# Tuning a nanobody against an Endozoicomonas DUF5329 protein

The target is a DUF5329 domain-containing protein from Endozoicomonas.

Target sequence: MKIFSLTFLLLINISVLNNAYAETPSSEIDHLIAYVARSNCDFIRNGSSHPSSEAVEHMQNKYKYFRKKIKTAEQFIEMSASKSTLSGKPYWIKCPDRKEVPSQAWLLEELSRYRQNK

Starting nanobody, numbered sequentially: EVQLQASGGGLVQAGGSLRLSCAASGSSFLINTMAWYRQSPGKERELVAKSTSEGIIYADSVKGRFTISNDAAKNTVDLQMNSLKPEDTAVYYCNAEVFNEDSPSFRPRDVWGQGTQVTVSS

The two are predicted to dock like this:
């Protein structure tokens, strides 16, 4: 009983660790980048509009710049996709037939959906 | 726009020391790396020392004699050159990899300072 219980707990721990790989910040960040890439939305920074392909590249390069500080998908959104680092001015997203919304809110909503559908 | 200003070159006797300094100035830039390169007559420009967020890289020919240091608050990078040899005679160039946050793709680009002459007499 006790020895078998210990072995059973070790197997459960291995299973939990394997499930954690599916929920890593890296997989969440990759999902958010892909979501932007598929969006057909315009990405607005300092009053200038950018297509999704350019926004992906911008987001990826900014992620590389902050790589050591970003540990979570929320930090990725905040530091790479939400606002100007120097001025603090928020980024905006304009999708077809919808009002302009803050980039941060739009990405946090998708992160929540991604986490719920796992 | 970002500009790099290098200073501290000159003439020195073999075995002597020099300290080069490079200051970055301008607006709307974020510095990722700073480096020193050198070019001797008839040779290609070569890396001397590079300071990155992941560590410091030295050319084998200067390791143990040269020390790179940076001050992020002042946007400066210095090169302390000790035990100088005639082979160290070159024009020394400061380099920075910078990001312009307002650029469309946030791509890094290289910025180069004007060179400063270092001459080591025997």
């Amino acid at each position: 009983m006790k020895i078998f219980s210990l072995t059973f707990l070790l197997l459960i721990n291995i299973s939990v660790l394997n499930n954690a790989y599916a929920e890593t910040p890296s997989s969440e960040i990759d999902h958010l980048i892909a979501y932007v890439a598929r969006s057909n939305c315009d990405f607005i920074r300092n009053g200038s509009s950018h297509p999704s392909s350019e926004a992906v590249e911008h987001m990826q390069n900014k992620y590389k710049y902050f790589r050591k500080k970003i540990k979570t998908a929320e930090q990725f959104i905040e530091m790479s996709a939400s606002k100007s680092t120097l001025s603090g001015k928020p980024y905006w997203i304009k999708c077809p037939d919808r009002k302009e919304v803050p980039s941060q809110a739009w990405l946090l909503e998708e992160l929540s959906r991604y986490r719920q559908n796992k | 726009e970002v500009q790099l200003q290098a200073s501290g070159g000159g003439l020195v006797q073999a075995g002597g020391s020099l300290r080069l300094s490079c200051a970055a100035s301008g607006s709307s830039f974020l510095i990722n790396t700073m480096a020193w390169y050198r070019q001797s007559p008839g040779k290609e420009r070569e890396l001397v020392a590079k300071s990155t967020s992941e560590g410091i890289i030295y050319a084998d020919s200067v390791k143990g004699r040269f020390t790179i240091s940076n001050d992020a608050a002042k946007n400066t990078v210095d090169l302390q050159m000790n035990s100088l040899k005639p082979e160290d005679t070159a024009v020394y160039y400061c380099n920075a990899e910078v990001f312009n946050e307002d650029s469309p793709s946030f791509r890094p680009r290289d910025v180069w300072g004007q060179g400063t002459q270092v001459t080591v007499s025997s």

All structures and outcomes here come from computation, and no affinity was measured.

## The CDR3 loop and its neighbors

The first design made the substitution D102V in CDR3, where the binder's Asp102 only grazed the target's Asn46. Predicted affinity was about the same. Valine found no steady partner, suggesting that the position mattered little in this pose. The starting sequence remained the template, the best design so far and the base for further substitutions.

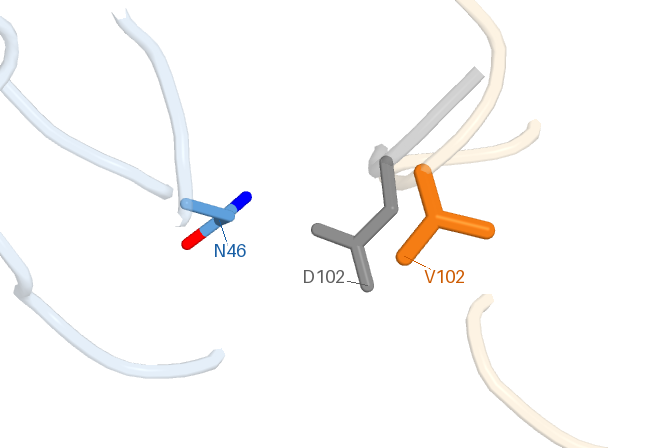
D102V near the target's Asn46, with the old side chain in gray, the new one in orange and target residues in blue. These views use one predicted model apiece and draw its polar contacts as dashes; the description keeps to bonds found in a majority of the models.

Next came N32I with F106Q. The binder's Asn32 brushed the target's Tyr65, while Phe106 lay against target His58, Asn61, Lys62 and Tyr65. This binder was predicted to be comparable to the template and was not kept. The pose shifted, with Ile32 meeting target Asn61 and Lys64 and Gln106 holding no lasting contact, so a gain may have offset a loss.

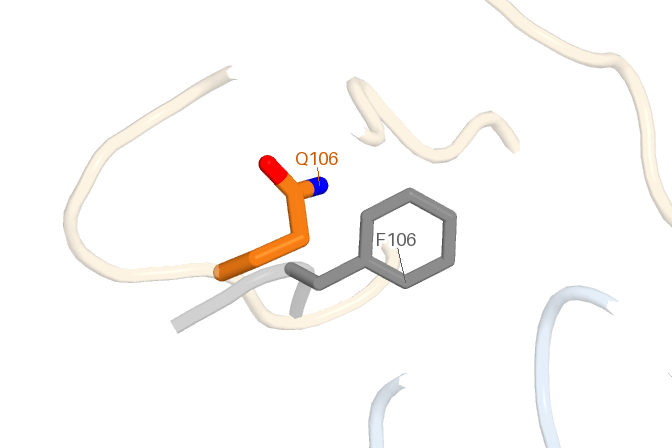
F106Q, with the old binder laid onto the new pose and no target residue close enough to draw.

E101D was then paired with D102V, at the position beside target Asn46. The binder's Glu101 had formed a salt bridge with target Lys62, hydrogen-bonded to Ser84 and Thr85, and touched Leu86. The predicted effect on binding was unfavorable. The complex could not be modelled reliably, leaving no contacts to explain why.

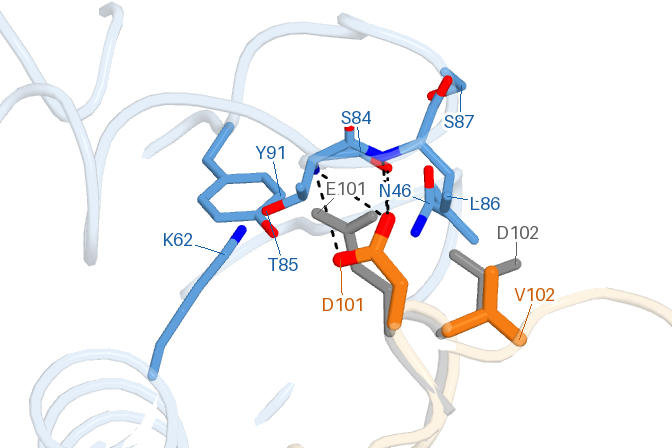
E101D and D102V with target Asn46, Lys62, Ser84 to Ser87 and Tyr91.

Another design combined E101D with S53N in CDR2, where the backbone of the binder's Ser53 hydrogen-bonded to target Lys68. Predicted affinity improved, and this became the template. In a shifted pose, Asn53 bonded to the backbone of target Tyr65. Asp101 kept the links to target Lys62, Ser84 and Thr85 and added hydrogen bonds to the Leu86 backbone and Tyr91. The binder's Glu97 also gained a salt bridge with target Lys64. The shorter acid may have drawn the loops together, though neither substitution was tested alone.

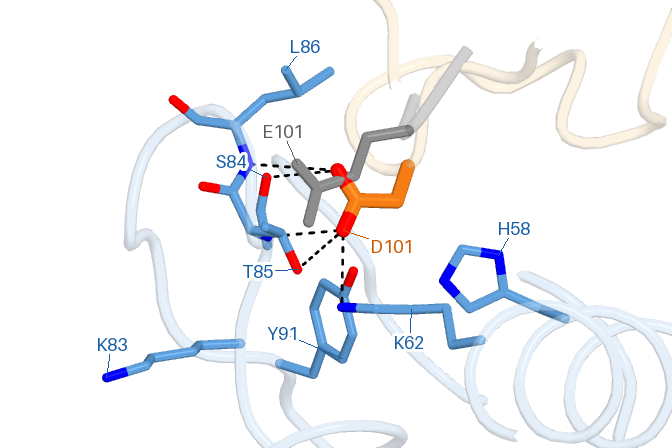
E101D among target His58, Lys62, Lys83 to Leu86 and Tyr91.

## CDR1, CDR2 and the helical face

F29L and L30Q changed CDR1, where Phe29 skimmed target Leu86 and Leu30 nestled against target Tyr65, Thr85 and Leu86. The binder was predicted to be far weaker than the template. No dependable pose emerged. A polar glutamine plausibly suited that greasy patch poorly, but F29L may share the blame.

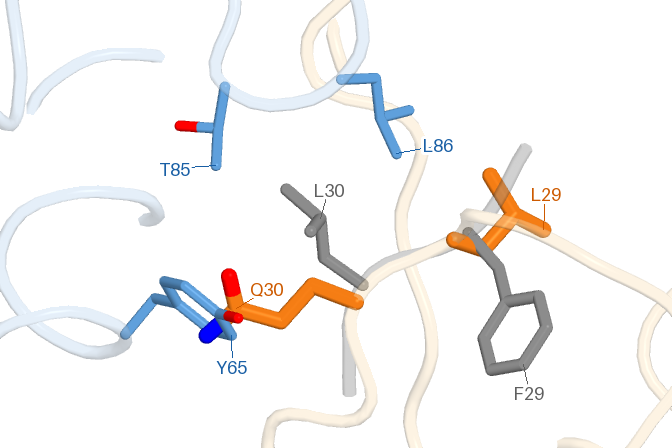
L30Q and F29L laid onto the earlier design's pose, beside target Tyr65, Thr85 and Leu86.

S28E and T52E replaced binder residues that lightly touched target Leu86 and Lys68, respectively. The modelled effect on binding was unfavorable. Glu28 stayed at the fringe of target Leu86, and Glu52 only just reached target Lys64. Neither formed a salt bridge, and binder Asn32 and Asp101 each lost a hydrogen bond, so the added charge apparently bought nothing.

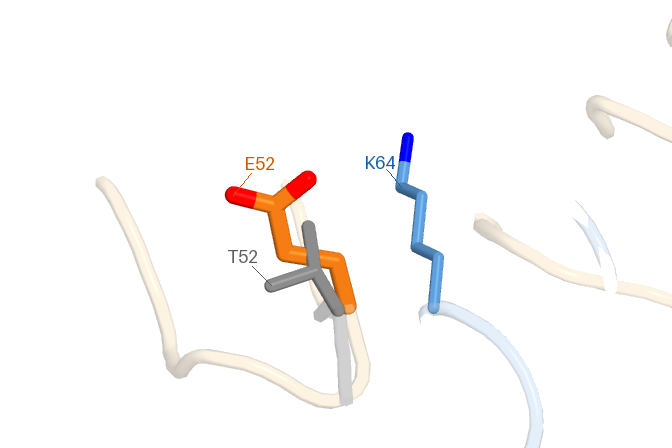
T52E near the target's Lys64.

E54D came with F106T. The binder's Glu54 had a salt bridge with target Arg67, and Phe106 now rested on target Glu57 and His58. Predicted affinity declined. Asp54 hardly reached the arginine, while Thr106 hydrogen-bonded to target His58 but left Glu57. Either shorter side chain could have cost useful contact.

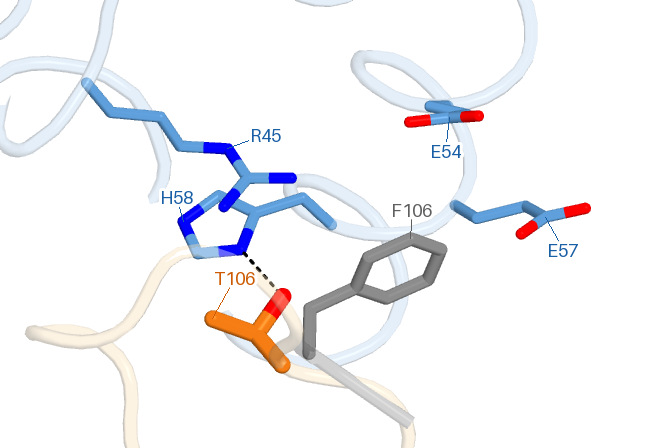
F106T with target Arg45, Glu54, Glu57 and His58.

N32L replaced a binder asparagine that hydrogen-bonded to target Asn61 and leaned on Lys64. The resulting binder was predicted to be stronger and became the template, carrying S53N and E101D with it. Leu32 fitted against target Asn61, Lys64 and Tyr65. Covering the tyrosine ring and the lysine's hydrocarbon stem was probably worth more than an exposed hydrogen bond.

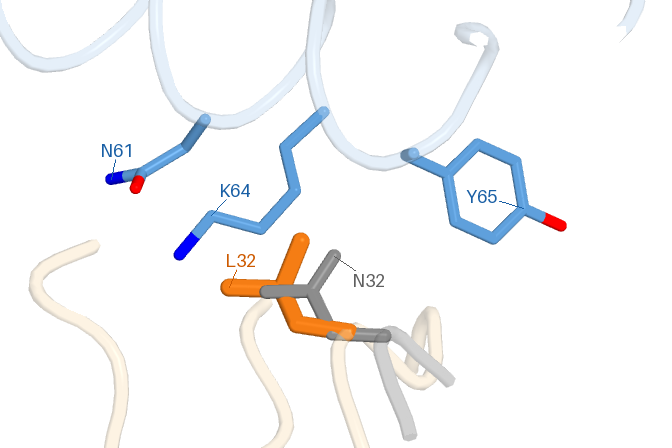
N32L against target Asn61, Lys64 and Tyr65.

## Around the target's Ser84 to Leu86 loop

L32Q and D101Q altered both that leucine and the binder aspartate linking target Lys62 to the Ser84 loop. The predicted effect on binding was strongly unfavorable. There was no trustworthy pose to inspect, but the pair removed a nonpolar surface and a negative charge, and either loss could have mattered.

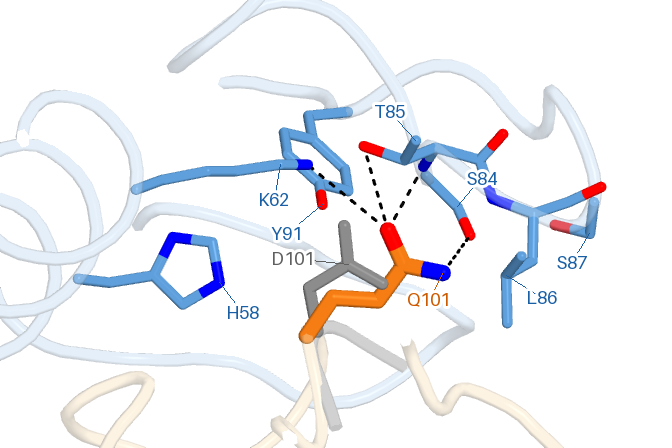
D101Q with target His58, Lys62, Ser84 to Ser87 and Tyr91.

L30I swapped the binder leucine touching target Tyr65, Thr85 and Leu86 for its isomer. Computed affinity fell sharply. Ile30 touched the same residues, so the contacts do not explain the drop. Isoleucine branches closer to the backbone, which may have spoiled the fit.

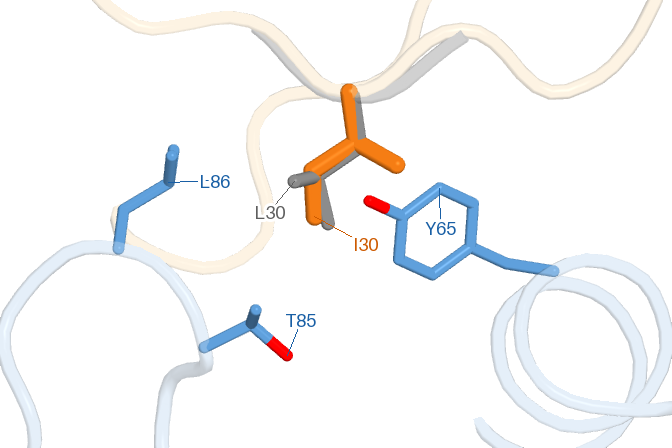
L30I beside target Tyr65, Thr85 and Leu86.

F99L was combined with D101H. The binder's Phe99 lay on target Asn61 and Lys62, and Asp101 paired with that same lysine. This binder was predicted to be much weaker, and its placement was uncertain. Histidine would lack the charge for the salt bridge, although the lost phenyl ring may also have contributed.

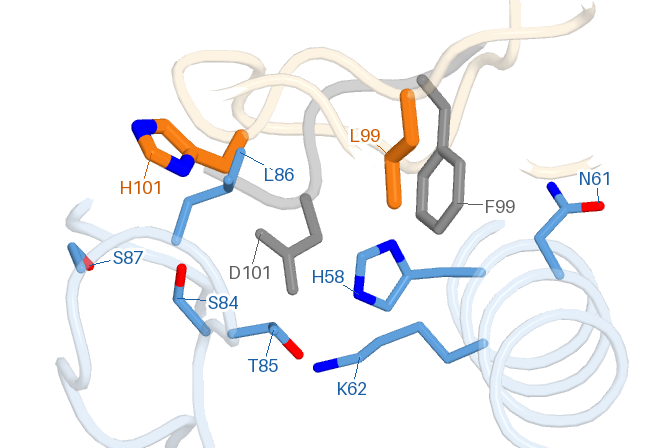
D101H and F99L laid onto the earlier design's pose, with target His58, Asn61, Lys62 and Ser84 to Ser87.

N53S and D101E restored two starting residues. The binder's Asn53 had contacted target Tyr65 and Lys68, while Asp101 held target Lys62 and the Ser84 loop. The modelled effect on binding was unfavorable. Glu101 kept the salt bridge and much of the network, but Ser53 lacked the bond to the Tyr65 backbone, and binder Glu54 left target Lys64 and Arg67. This supported the Asn53 and Asp101 pair without separating their roles.

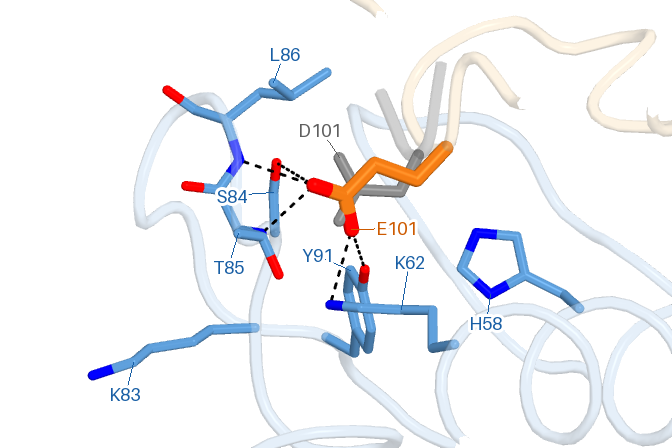
D101E among target His58, Lys62, Lys83 to Leu86 and Tyr91.

## Along the helix and back to the loop

E54L and P108A replaced binder Glu54, which lay against target Lys64 and Arg67, and Pro108, which touched target Asn61. Predicted affinity was essentially unchanged, and the template stayed. Leu54 still met the arginine, while Ala108 scarcely reached the asparagine. Reach may matter more than charge at binder position 54, which would also fit the earlier aspartate.

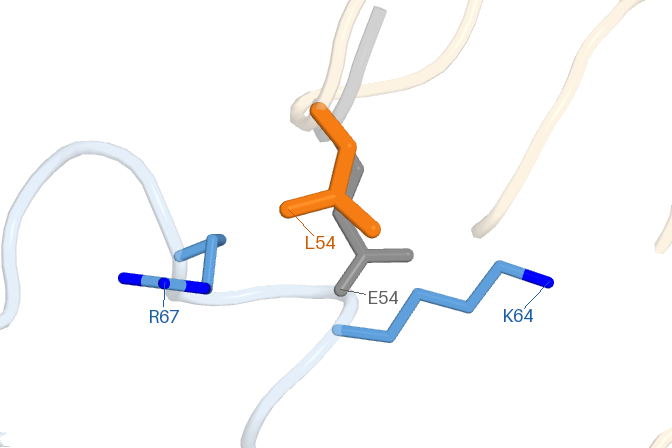
E54L beside target Lys64 and Arg67.

D101L and D102L replaced both CDR3 aspartates. Besides Asp101's network, Asp102 by now hydrogen-bonded to target Ser84 and Ser87. The binder was predicted to be far weaker, with no credible docked arrangement. Leucine side chains cannot hydrogen-bond, so the target's hydroxyl groups probably lost their partners.

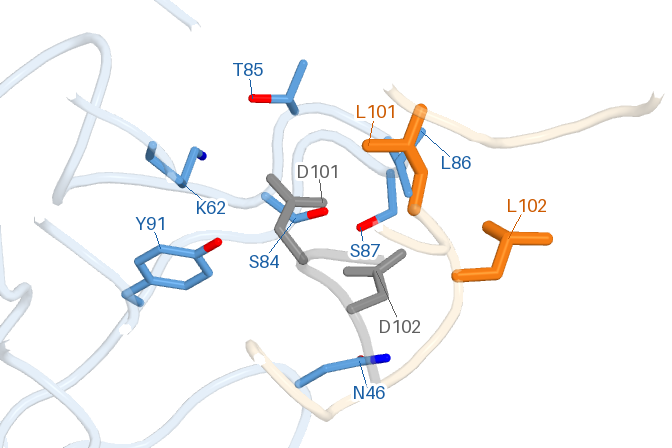
D101L and D102L laid onto the earlier design's pose, with target Asn46, Lys62, Ser84 to Ser87 and Tyr91.

L30R put a long, charged side chain where the binder's leucine met target Tyr65, Thr85 and Leu86. The predicted effect on binding was heavily unfavorable. Arg30 bonded to the Thr85 backbone and touched Leu86 but left Tyr65. The pose moved, and binder Asn53 lost its bond to that tyrosine's backbone. With the isoleucine result, this suggests a site particular about shape.

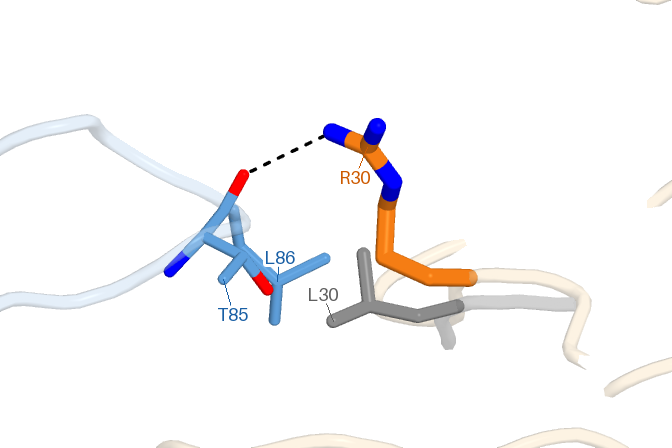
L30R near target Thr85 and Leu86, with the old binder laid onto the new pose.

F106Q returned alongside P108T. In this template, binder Phe106 contacted target Arg45, Glu57 and His58, and Pro108 contacted Asn61. Predicted affinity improved, and both substitutions joined the template. Gln106 lay along target Glu54, Glu57 and His58, with its backbone bonded to Asn61, which Thr108 also touched. Glutamine may suit this polar stretch, or removing proline may have let the loop settle. Its earlier lack of contacts suggests that context mattered.

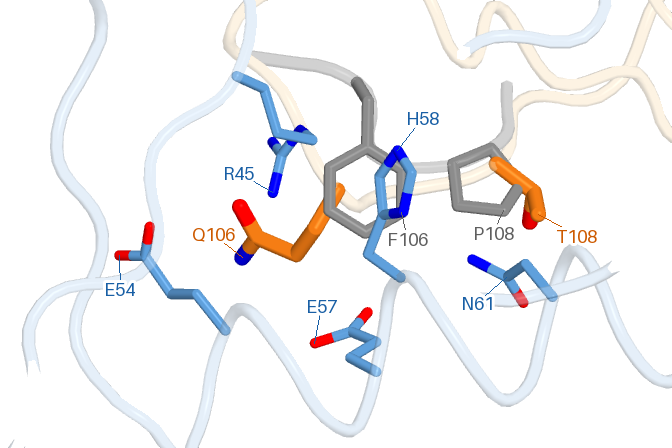
F106Q and P108T with target Arg45, Glu54, Glu57, His58 and Asn61.

D102V was tried on this template, where binder Asp102 hydrogen-bonded to target Asn46, Ser84 and Ser87 and touched Leu86. The binder was predicted to be much weaker. Valine stayed against Asn46 and Leu86 but made none of those bonds. A substitution that was harmless at the start had become costly, probably because the aspartate had since acquired partners.

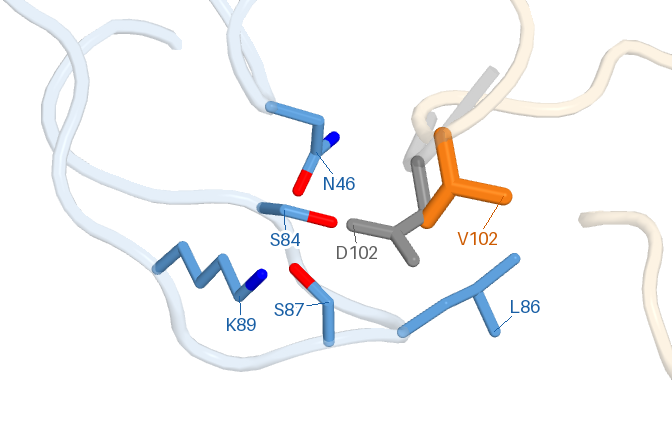
D102V with target Asn46, Ser84, Leu86, Ser87 and Lys89.

## What the target asks of a binder

The best design carried N32L, S53N, E101D, F106Q and P108T. It had a confidently modelled interface and was predicted to bind far better than the start.

Final sequence: EVQLQASGGGLVQAGGSLRLSCAASGSSFLILTMAWYRQSPGKERELVAKSTNEGIIYADSVKGRFTISNDAAKNTVDLQMNSLKPEDTAVYYCNAEVFNDDSPSQRTRDVWGQGTQVTVSS

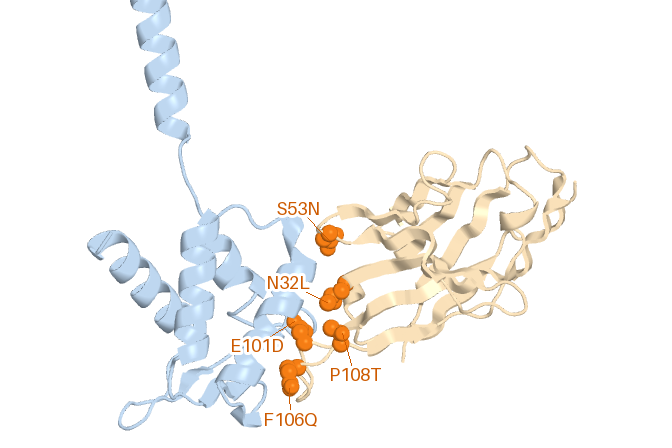
The final complex, with the target in pale blue, the binder in pale orange and side chains that differ from the start as orange spheres.

The predictions favor a polar anchor in CDR3: Asp101 bridging target Lys62 and the Ser84 to Leu86 loop, and Asp102 bonding to target Asn46, Ser84 and Ser87. In CDR1 they favor leucines, at 30 against target Tyr65, Thr85 and Leu86, and at 32 against Asn61 and Lys64.

Along the target's helix, they favor Asn53, supported only together with Asp101, and the Gln106 and Thr108 pair. Binder Glu97 and Arg107 formed salt bridges with target Lys64 and Glu57, though neither was varied. Binder position 54 appeared to tolerate leucine.

The predictions argue against losing the charge at binder position 101, putting a nonpolar residue at 102 once its hydrogen bonds have formed, adding acids at 28 and 52 together, or replacing Leu30, even with isoleucine.